Q: The target is a DUF721 domain-containing protein from Gammaproteobacteria: MSNNKPKSLSELLSSPKSQIGQLAARARAKVALTDHIRKGLAPDLAAELINCTLQDDGTLVIRASSPEWATRLRFDSERLLELGRQRHPGATQVKVKVAHPGY

The starting antibody Fv, numbered sequentially along each chain, is: VH: EVQLVQSGGGLVQPGRSLRLSCTASGFNFSESIFSWVRQAPGKGLEWVGFIGSKADGYTTEYAASVKGRFTISRDDSKSIAYLQMNSLKTEDTAVYYCTRMRSDEPYWGQGTLVTVSS VL: DVVMTQSPLSLPVTPGEPASISCRSSQSYLGSSSPNFLDWYLQKPGQSPQLLIYLASNRASGVPDRFSGSGSGTDFTLKISRVEAEDVGVYYCMQLGPSQPFTFGPGTKVDIK

In silico complex, binder last:
């Protein structure tokens, strides 16, 4: 039985096997991880933490709004790793970078 | 419990060297940044320098007063931070503190007296 | 290098009364991008320094709420709403900006009248 109807956008976004669905899942995970880590920080630090991602090698990458805030957030790498491990127990280290604003 | 136990101080003549040690326990050493801060007798606090974590490439920074003479290093396998002090001067006489940097909960060692006198 | 000043350098207090300490830096960032990279420390007699306030206004863990910090740019204030006998010691402000070196103020000695 062949059904040649294209999948709806909703079906593609919900499918873990589609390339579009995988991108959407990665975006949702990034937002959820970032929000979780921000909640564990003082408001001034949280405001300058732009996003967080977990790399396949276990590195938690923290992206700051500026070089100055990246330097300040590096003081808290142990706390950042602790918070990241609450969601992803396999995280092993933290790197802090400056977020690259795209055009 | 976080602990920083310092050792290696003492009396030395000008021009000589000393190495201070700061032995850590109770936290993730390899993810932590360490500073050294000194306090001359009866005086205020003076930052000496820091060393970054492994993930940060073990970067170091120094105060101008010690740059070129002092070296900060660490051994993550032993959980020890070091301050190597070369070409010591009488103005280096101070209690030296190691600190684990953390925005809301820095920790300070007990201090080690270094006296530079002829 | 950033130069930090504190005022007053000596502050006699009566327990139960408020106290205020000023800290100023020689460098200024104007506008919304000014970082508040200023911490307050207390060194009690015979002890290592302990953090009270970080990032100008955040109390460190375990610090009583009678301590508060404020300010931005070059001007910062530490307030104690009601001084207690255990609050005696030397108070230092410290800037931890990305521009090295990190710098302490000269200290404000708080003592009972």
């Amino acid at each position: 039985m062949s059904n040649n109807k294209p999948k709806s956008l909703s079906e593609l976004l919900s499918s873990p096997k589609s390339q579009i669905g995988q991108l959407a899942a990665r975006a949702r995970a990034k937002v959820a991880l970032t929000d979780h880590i921000r909640k564990g920080l003082a408001p001034d630090l949280a405001a300058e933490l732009i996003n967080c991602t977990l790399q396949d090698d276990g590195t938690l990458v923290i992206r700051a709004s500026s070089p100055e805030w990246a330097t300040r957030l590096r003081f808290d790498s142990e706390r950042l790793l602790e918070l990241g491990r609450q969601r992803h127990p396999g995280a092993t280290q933290v790197k802090v970078k400056v977020a690259h604003p795209g055009y | 419990e976080v602990q920083l136990v310092q050792s290696g101080g003492g009396l030395v003549q000008p021009g000589r060297s000393l190495r201070l040690s700061c032995t850590a326990s109770g936290f993730n050493f390899s993810e932590s940044i360490f500073s050294w801060v000194r306090q001359a007798p009866g005086k205020g606090l003076e930052w000496v320098g820091f060393i970054g974590s492994k993930a940060d490439g073990y970067t170091t920074e120094y105060a101008a007063s010690v740059k070129g003479r002092f070296t900060i290093s660490r051994d993550d396998s032993k959980s020890i931070a070091y301050l190597q002090m070369n070409s010591l001067k009488t103005e280096d006489t101070a209690v030296y503190y190691c600190t684990r940097m953390r925005s809301d909960e820095p920790y300070w060692g007990q201090g080690t007296l270094v006296t530079v006198s002829s | 290098d950033v130069v930090m000043t504190q005022s007053p350098l000596s502050l006699p207090v009566t327990p139960g009364e408020p106290a205020s300490i000023s800290c100023r830096s020689s460098q200024s960032y104007l506008g919304s991008s000014s970082p508040n990279f200023l911490d307050w420390y207390l060194q009690k007699p015979g002890q290592s320094p302990q953090l009270l306030i970080y990032l100008a206004s955040n109390r460190a863990s375990g610090v009583p709420d009678r301590f508060s910090g404020s300010g931005s740019g070059t001007d910062f204030t530490l307030k104690i709403s009601r001084v207690e006998a255990e609050d005696v010691g030397v108070y230092y402000c410290m800037q931890l900006g990305p521009s090295q070196p990190f710098t302490f103020g000269p200290g404000t000695k708080v003592d009972i009248k």

All structures and binding outcomes here are computed, and none has been tested experimentally.

In the first trial, what do heavy-chain R102S and light-chain F102Y do to target engagement?

A: Predicted engagement is far weaker. Heavy-chain R102 in CDR-H3 forms a salt bridge with target E78, and light-chain F102 in CDR-L3 rests against target F75. The variant has no reliable pose, so the loss cannot be traced to either mutation.

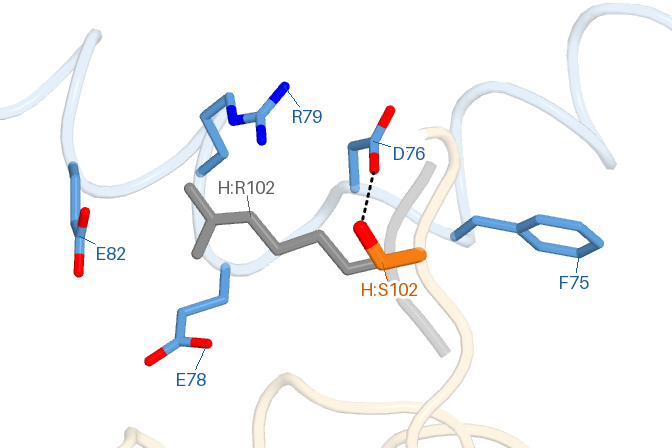
Heavy-chain R102S near target E78 and R79, with the old side chain gray, the new one orange and target residues blue. Only one of the repeated predictions is pictured each time, with dashes for its possible hydrogen bonds; the text follows the consensus of the predictions, so the two can differ.

Q: Were the starting design to carry light-chain L96T, how would it fare?

A: Likely better, and it becomes the current lead. Threonine keeps this CDR-L3 position's contact with target F75 and adds a hydrogen bond to target R72. That bond, which leucine's side chain cannot make, probably explains the gain.

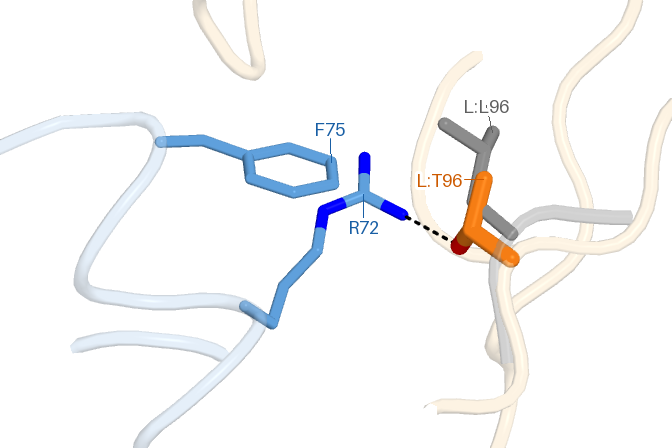
Light-chain L96T with target R72 and F75.

Q: How do heavy-chain R102H and S103Q alter recognition?

A: Predicted recognition worsens sharply. Histidine gives up the salt bridge to target E78. Glutamine reaches target L45 and R72 but loses serine's side-chain hydrogen bond to target D76, and light-chain N58 lets go of target D44. The new contacts apparently fail to compensate.

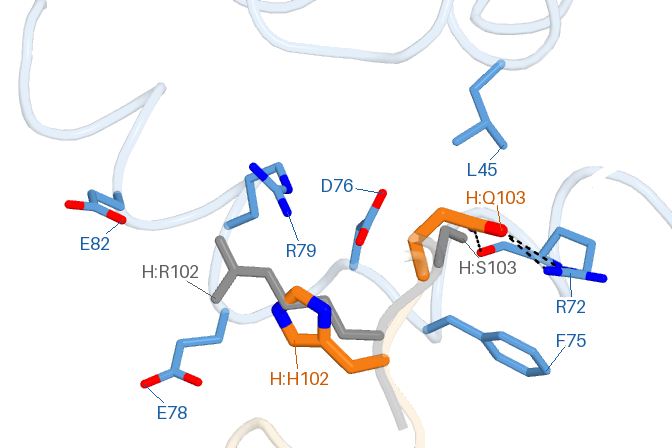
Heavy-chain R102H and S103Q with target R72, D76 and E78.

Q: Does the antibody bind better with heavy-chain E31V and light-chain F37L?

A: Yes, it is predicted to, and both join the current lead. In CDR-H1, valine trades contacts with target L81, Q93 and V94 for S77, while staying against E78. Removing an acid beside that glutamate may help. In CDR-L1, leucine covers target E68, W69 and R72 as phenylalanine does, and nearby light-chain S33 and N36 gain contacts. The credit cannot be divided.

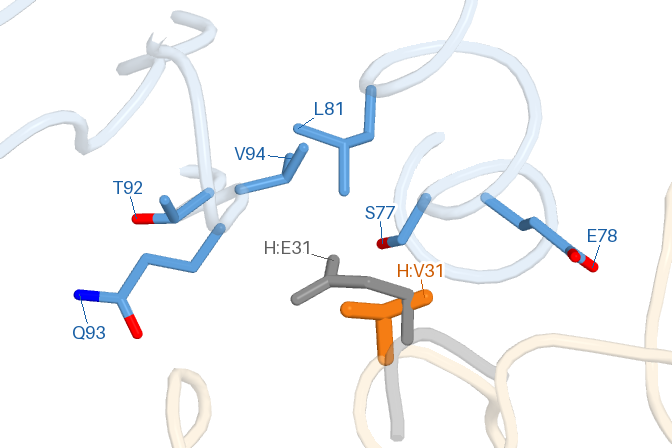
Heavy-chain E31V with target S77, E78 and L81.

Q: What is expected of heavy-chain G52E and S103T with light-chain S34L?

A: Binding is likely much impaired relative to the current lead. Glutamate in CDR-H2 gains a salt bridge to target R74, and threonine holds target D76 while adding R72. However, leucine loses serine's faint contacts with target E48 and W69, and light-chain S33 and L55 lose hold of target E48 and L45, respectively. Those losses may outweigh the gains.

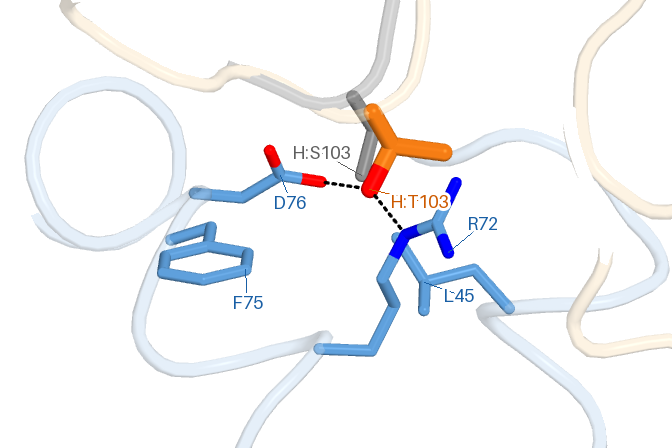
Heavy-chain S103T with target R72 and D76.

Q: Predict the consequence of heavy-chain R102S with light-chain S34L and G97A.

A: Probably weaker engagement. The salt bridge from heavy-chain position 102 to target E78 goes, leucine makes no lasting contact, and alanine only grazes target T71. A new bridge from heavy-chain E105 to target R79 does not appear to make up the difference.

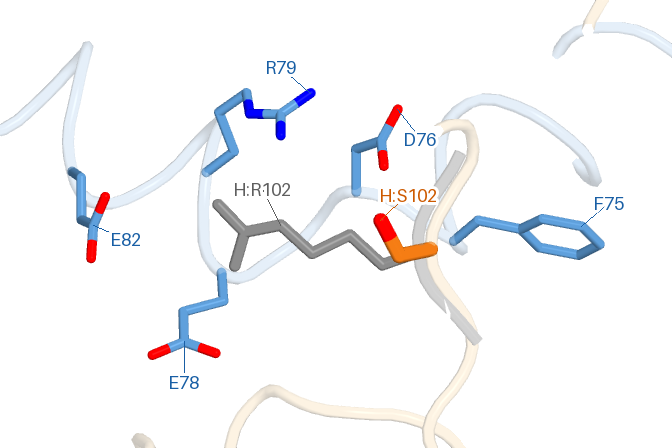
Heavy-chain R102S with target F75, D76 and E78.

Q: How would light-chain L55N fare against the current lead?

A: Likely far worse. This CDR-L2 leucine nestles against target D44, L45, W69 and R72. Asparagine hydrogen-bonds to D44 and R72 but abandons the packing, and two CDR-L1 contacts also disappear. The patch around target L45 and W69 seems to need nonpolar cover more than extra hydrogen bonds.

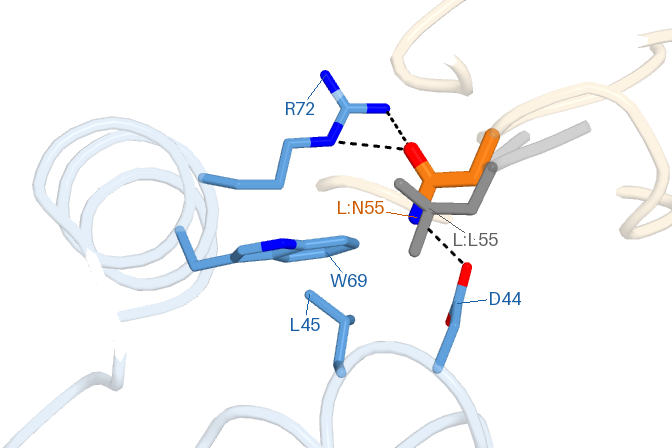
Light-chain L55N with target D44, L45, W69 and R72.

Q: What happens to recognition with heavy-chain A55T and light-chain L37E?

A: It worsens greatly in the prediction, and the pose shifts. Threonine gains a hydrogen bond to target R74 where alanine makes only faint contacts. Glutamate loses leucine's packing on target E68, W69 and R72 and ends up near target D76, where repulsion is plausible. Heavy-chain N28 also releases target E78.

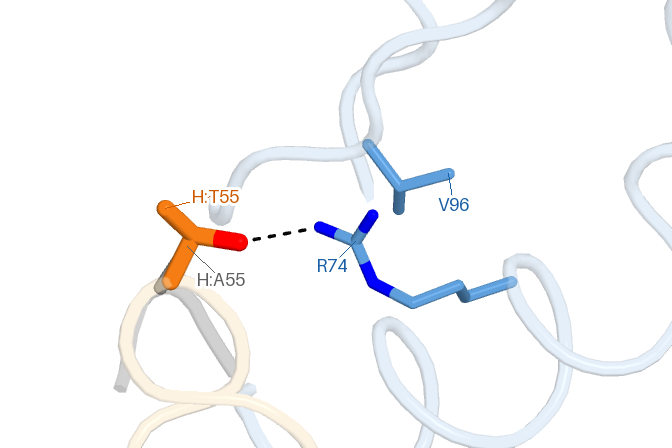
Heavy-chain A55T with target R74 and V96, the old binder laid onto the new pose.

Q: Is binding better with light-chain G97A and P98K?

A: No, predicted binding is about the same, so the current lead stays. Alanine, like glycine, only brushes target E68. Lysine loses proline's packing there and forms no salt bridge, suggesting that this CDR-L3 contact contributes little.

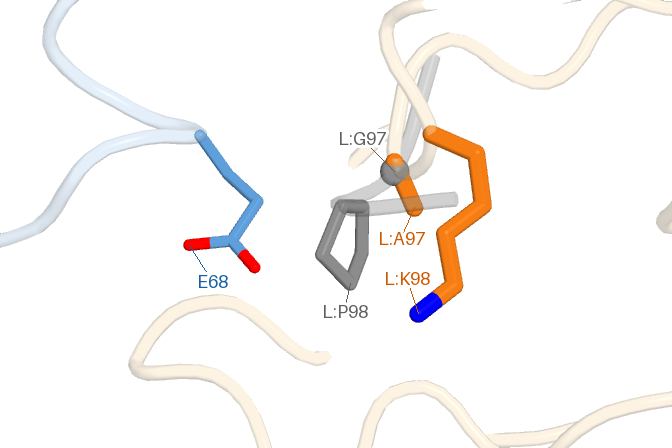
Light-chain G97A and P98K with target E68.

Q: What is the expected outcome of heavy-chain D56G, M101I and R102N?

A: Likely severe impairment, with no dependable pose. The original residues supply salt bridges to target R74 and E78 and methionine's packing on target F75. Changing all three supports together leaves their individual importance unclear.

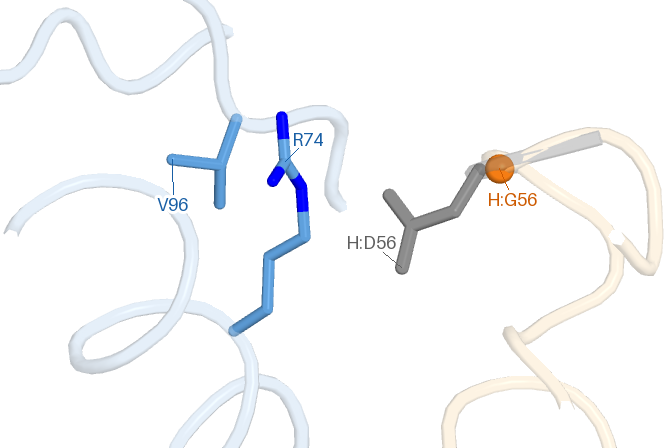
Heavy-chain D56G with target R74 and V96, the variant laid onto the earlier design's pose.

Q: What does heavy-chain S103T do to engagement on its own?

A: Probably nothing appreciable, and it is not carried forward. Threonine preserves serine's side-chain and backbone hydrogen bonds to target D76 and adds contacts with target L45 and R72. A small hydroxyl residue seems sufficient, and this mutation alone does not explain the earlier loss with heavy-chain G52E and light-chain S34L.

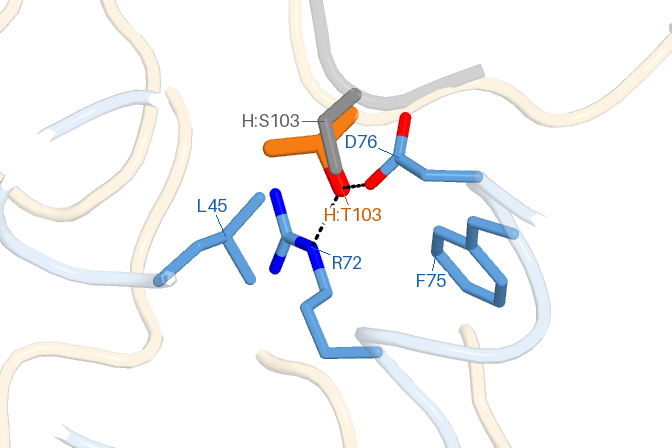
Heavy-chain S103T with target L45, R72 and D76.

Q: Were the antibody to carry heavy-chain D56N, how would it compare?

A: Likely on par with the current lead, which keeps aspartate. Asparagine replaces the salt bridge to target R74 with a hydrogen bond and also bonds to the backbone of target V94 and V96. These bonds may offset the lost charge.

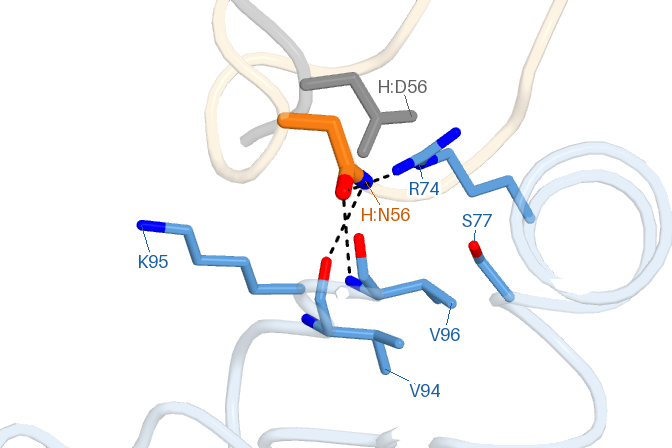
Heavy-chain D56N with target R74, V94 and V96.

Q: How is recognition altered by heavy-chain R102S with light-chain L30V and N36K?

A: Predicted recognition is essentially unchanged, so none is kept. Serine loses the bridge to target E78, and valine drops a faint contact with target E68. Lysine swaps asparagine's hydrogen bond to target D44 and packing on W69 for a salt bridge to D44. That may compensate, but heavy-chain R102 appears dispensable in this combination.

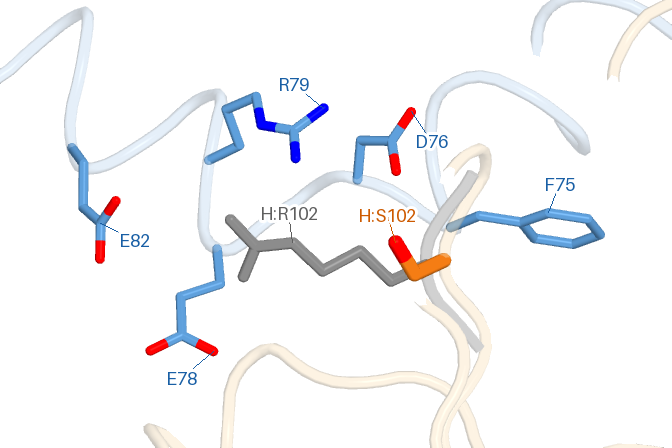
Heavy-chain R102S with target F75, D76 and E78.

Q: Does it bind better with heavy-chain I33V and G52E plus light-chain N36K?

A: Yes, by prediction, and all three enter the current lead. Valine keeps isoleucine's packing on target R74 and F75. Glutamate bridges to R74 where glycine has no steady contact, and lysine bridges to target D44. Charge pairing plausibly helps, but G52E and N36K each appear in an earlier trial without a gain, so the credit belongs to the combination.

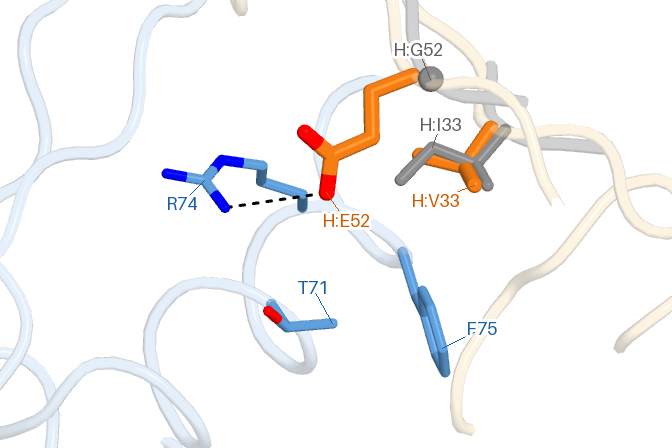
Heavy-chain I33V and G52E with target R74 and F75.

Q: What outcome is expected from light-chain P98K alone?

A: Likely comparable binding, so proline stays. Lysine merely skims target E68, where proline packs. Placing an opposite charge nearby does not guarantee a salt bridge.

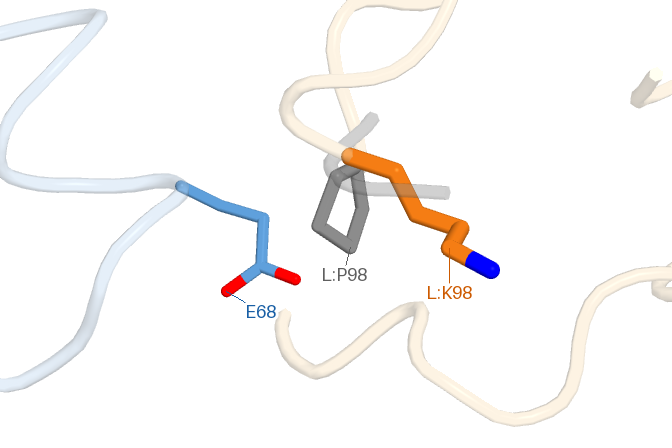
Light-chain P98K with target E68.

Q: Which design is best overall?

A: The one with heavy-chain E31V, I33V and G52E and light-chain N36K, F37L and L96T. It has a confidently modelled interface and is predicted to bind far better than the start: VH: EVQLVQSGGGLVQPGRSLRLSCTASGFNFSVSVFSWVRQAPGKGLEWVGFIESKADGYTTEYAASVKGRFTISRDDSKSIAYLQMNSLKTEDTAVYYCTRMRSDEPYWGQGTLVTVSS VL: DVVMTQSPLSLPVTPGEPASISCRSSQSYLGSSSPKLLDWYLQKPGQSPQLLIYLASNRASGVPDRFSGSGSGTDFTLKISRVEAEDVGVYYCMQTGPSQPFTFGPGTKVDIK

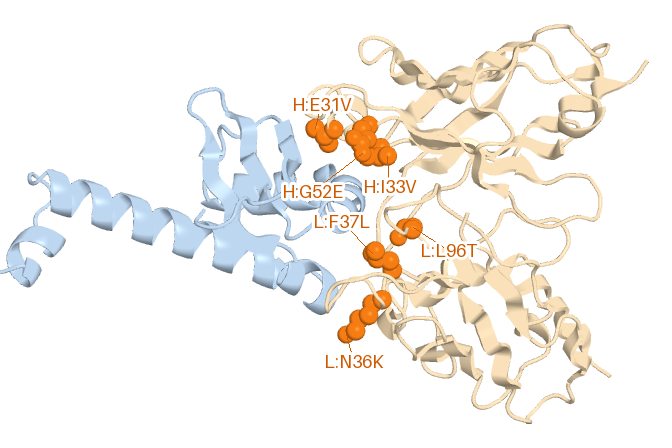
The final complex, with the target pale blue, the binder pale orange and side chains that differ from the start as orange spheres.

Q: What does this target want from a binder?

A: The predictions favor nonpolar packing surrounded by matched polar partners. Light-chain L55 and L37 cover the patch around target W69, while heavy-chain V33 and M101 and light-chain F102 meet target F75. Target R72 pairs with an acid at light-chain 39 and a hydroxyl at light-chain 96. Target R74 takes acids at heavy-chain 52 and 56, although asparagine also serves at 56.

Among the target's acids, D76 suits serine or threonine at heavy-chain 103, D44 pairs with light-chain K36, and E78 is held by heavy-chain N28 and R100, with V31 alongside.

The clearest thing to avoid is trading light-chain L55's packing for polar contacts. Light-chain L37E and S34L appear only in variants predicted to be weaker, though never alone. Replacing heavy-chain R102 accompanies no predicted gain, even though its salt bridge is not always needed.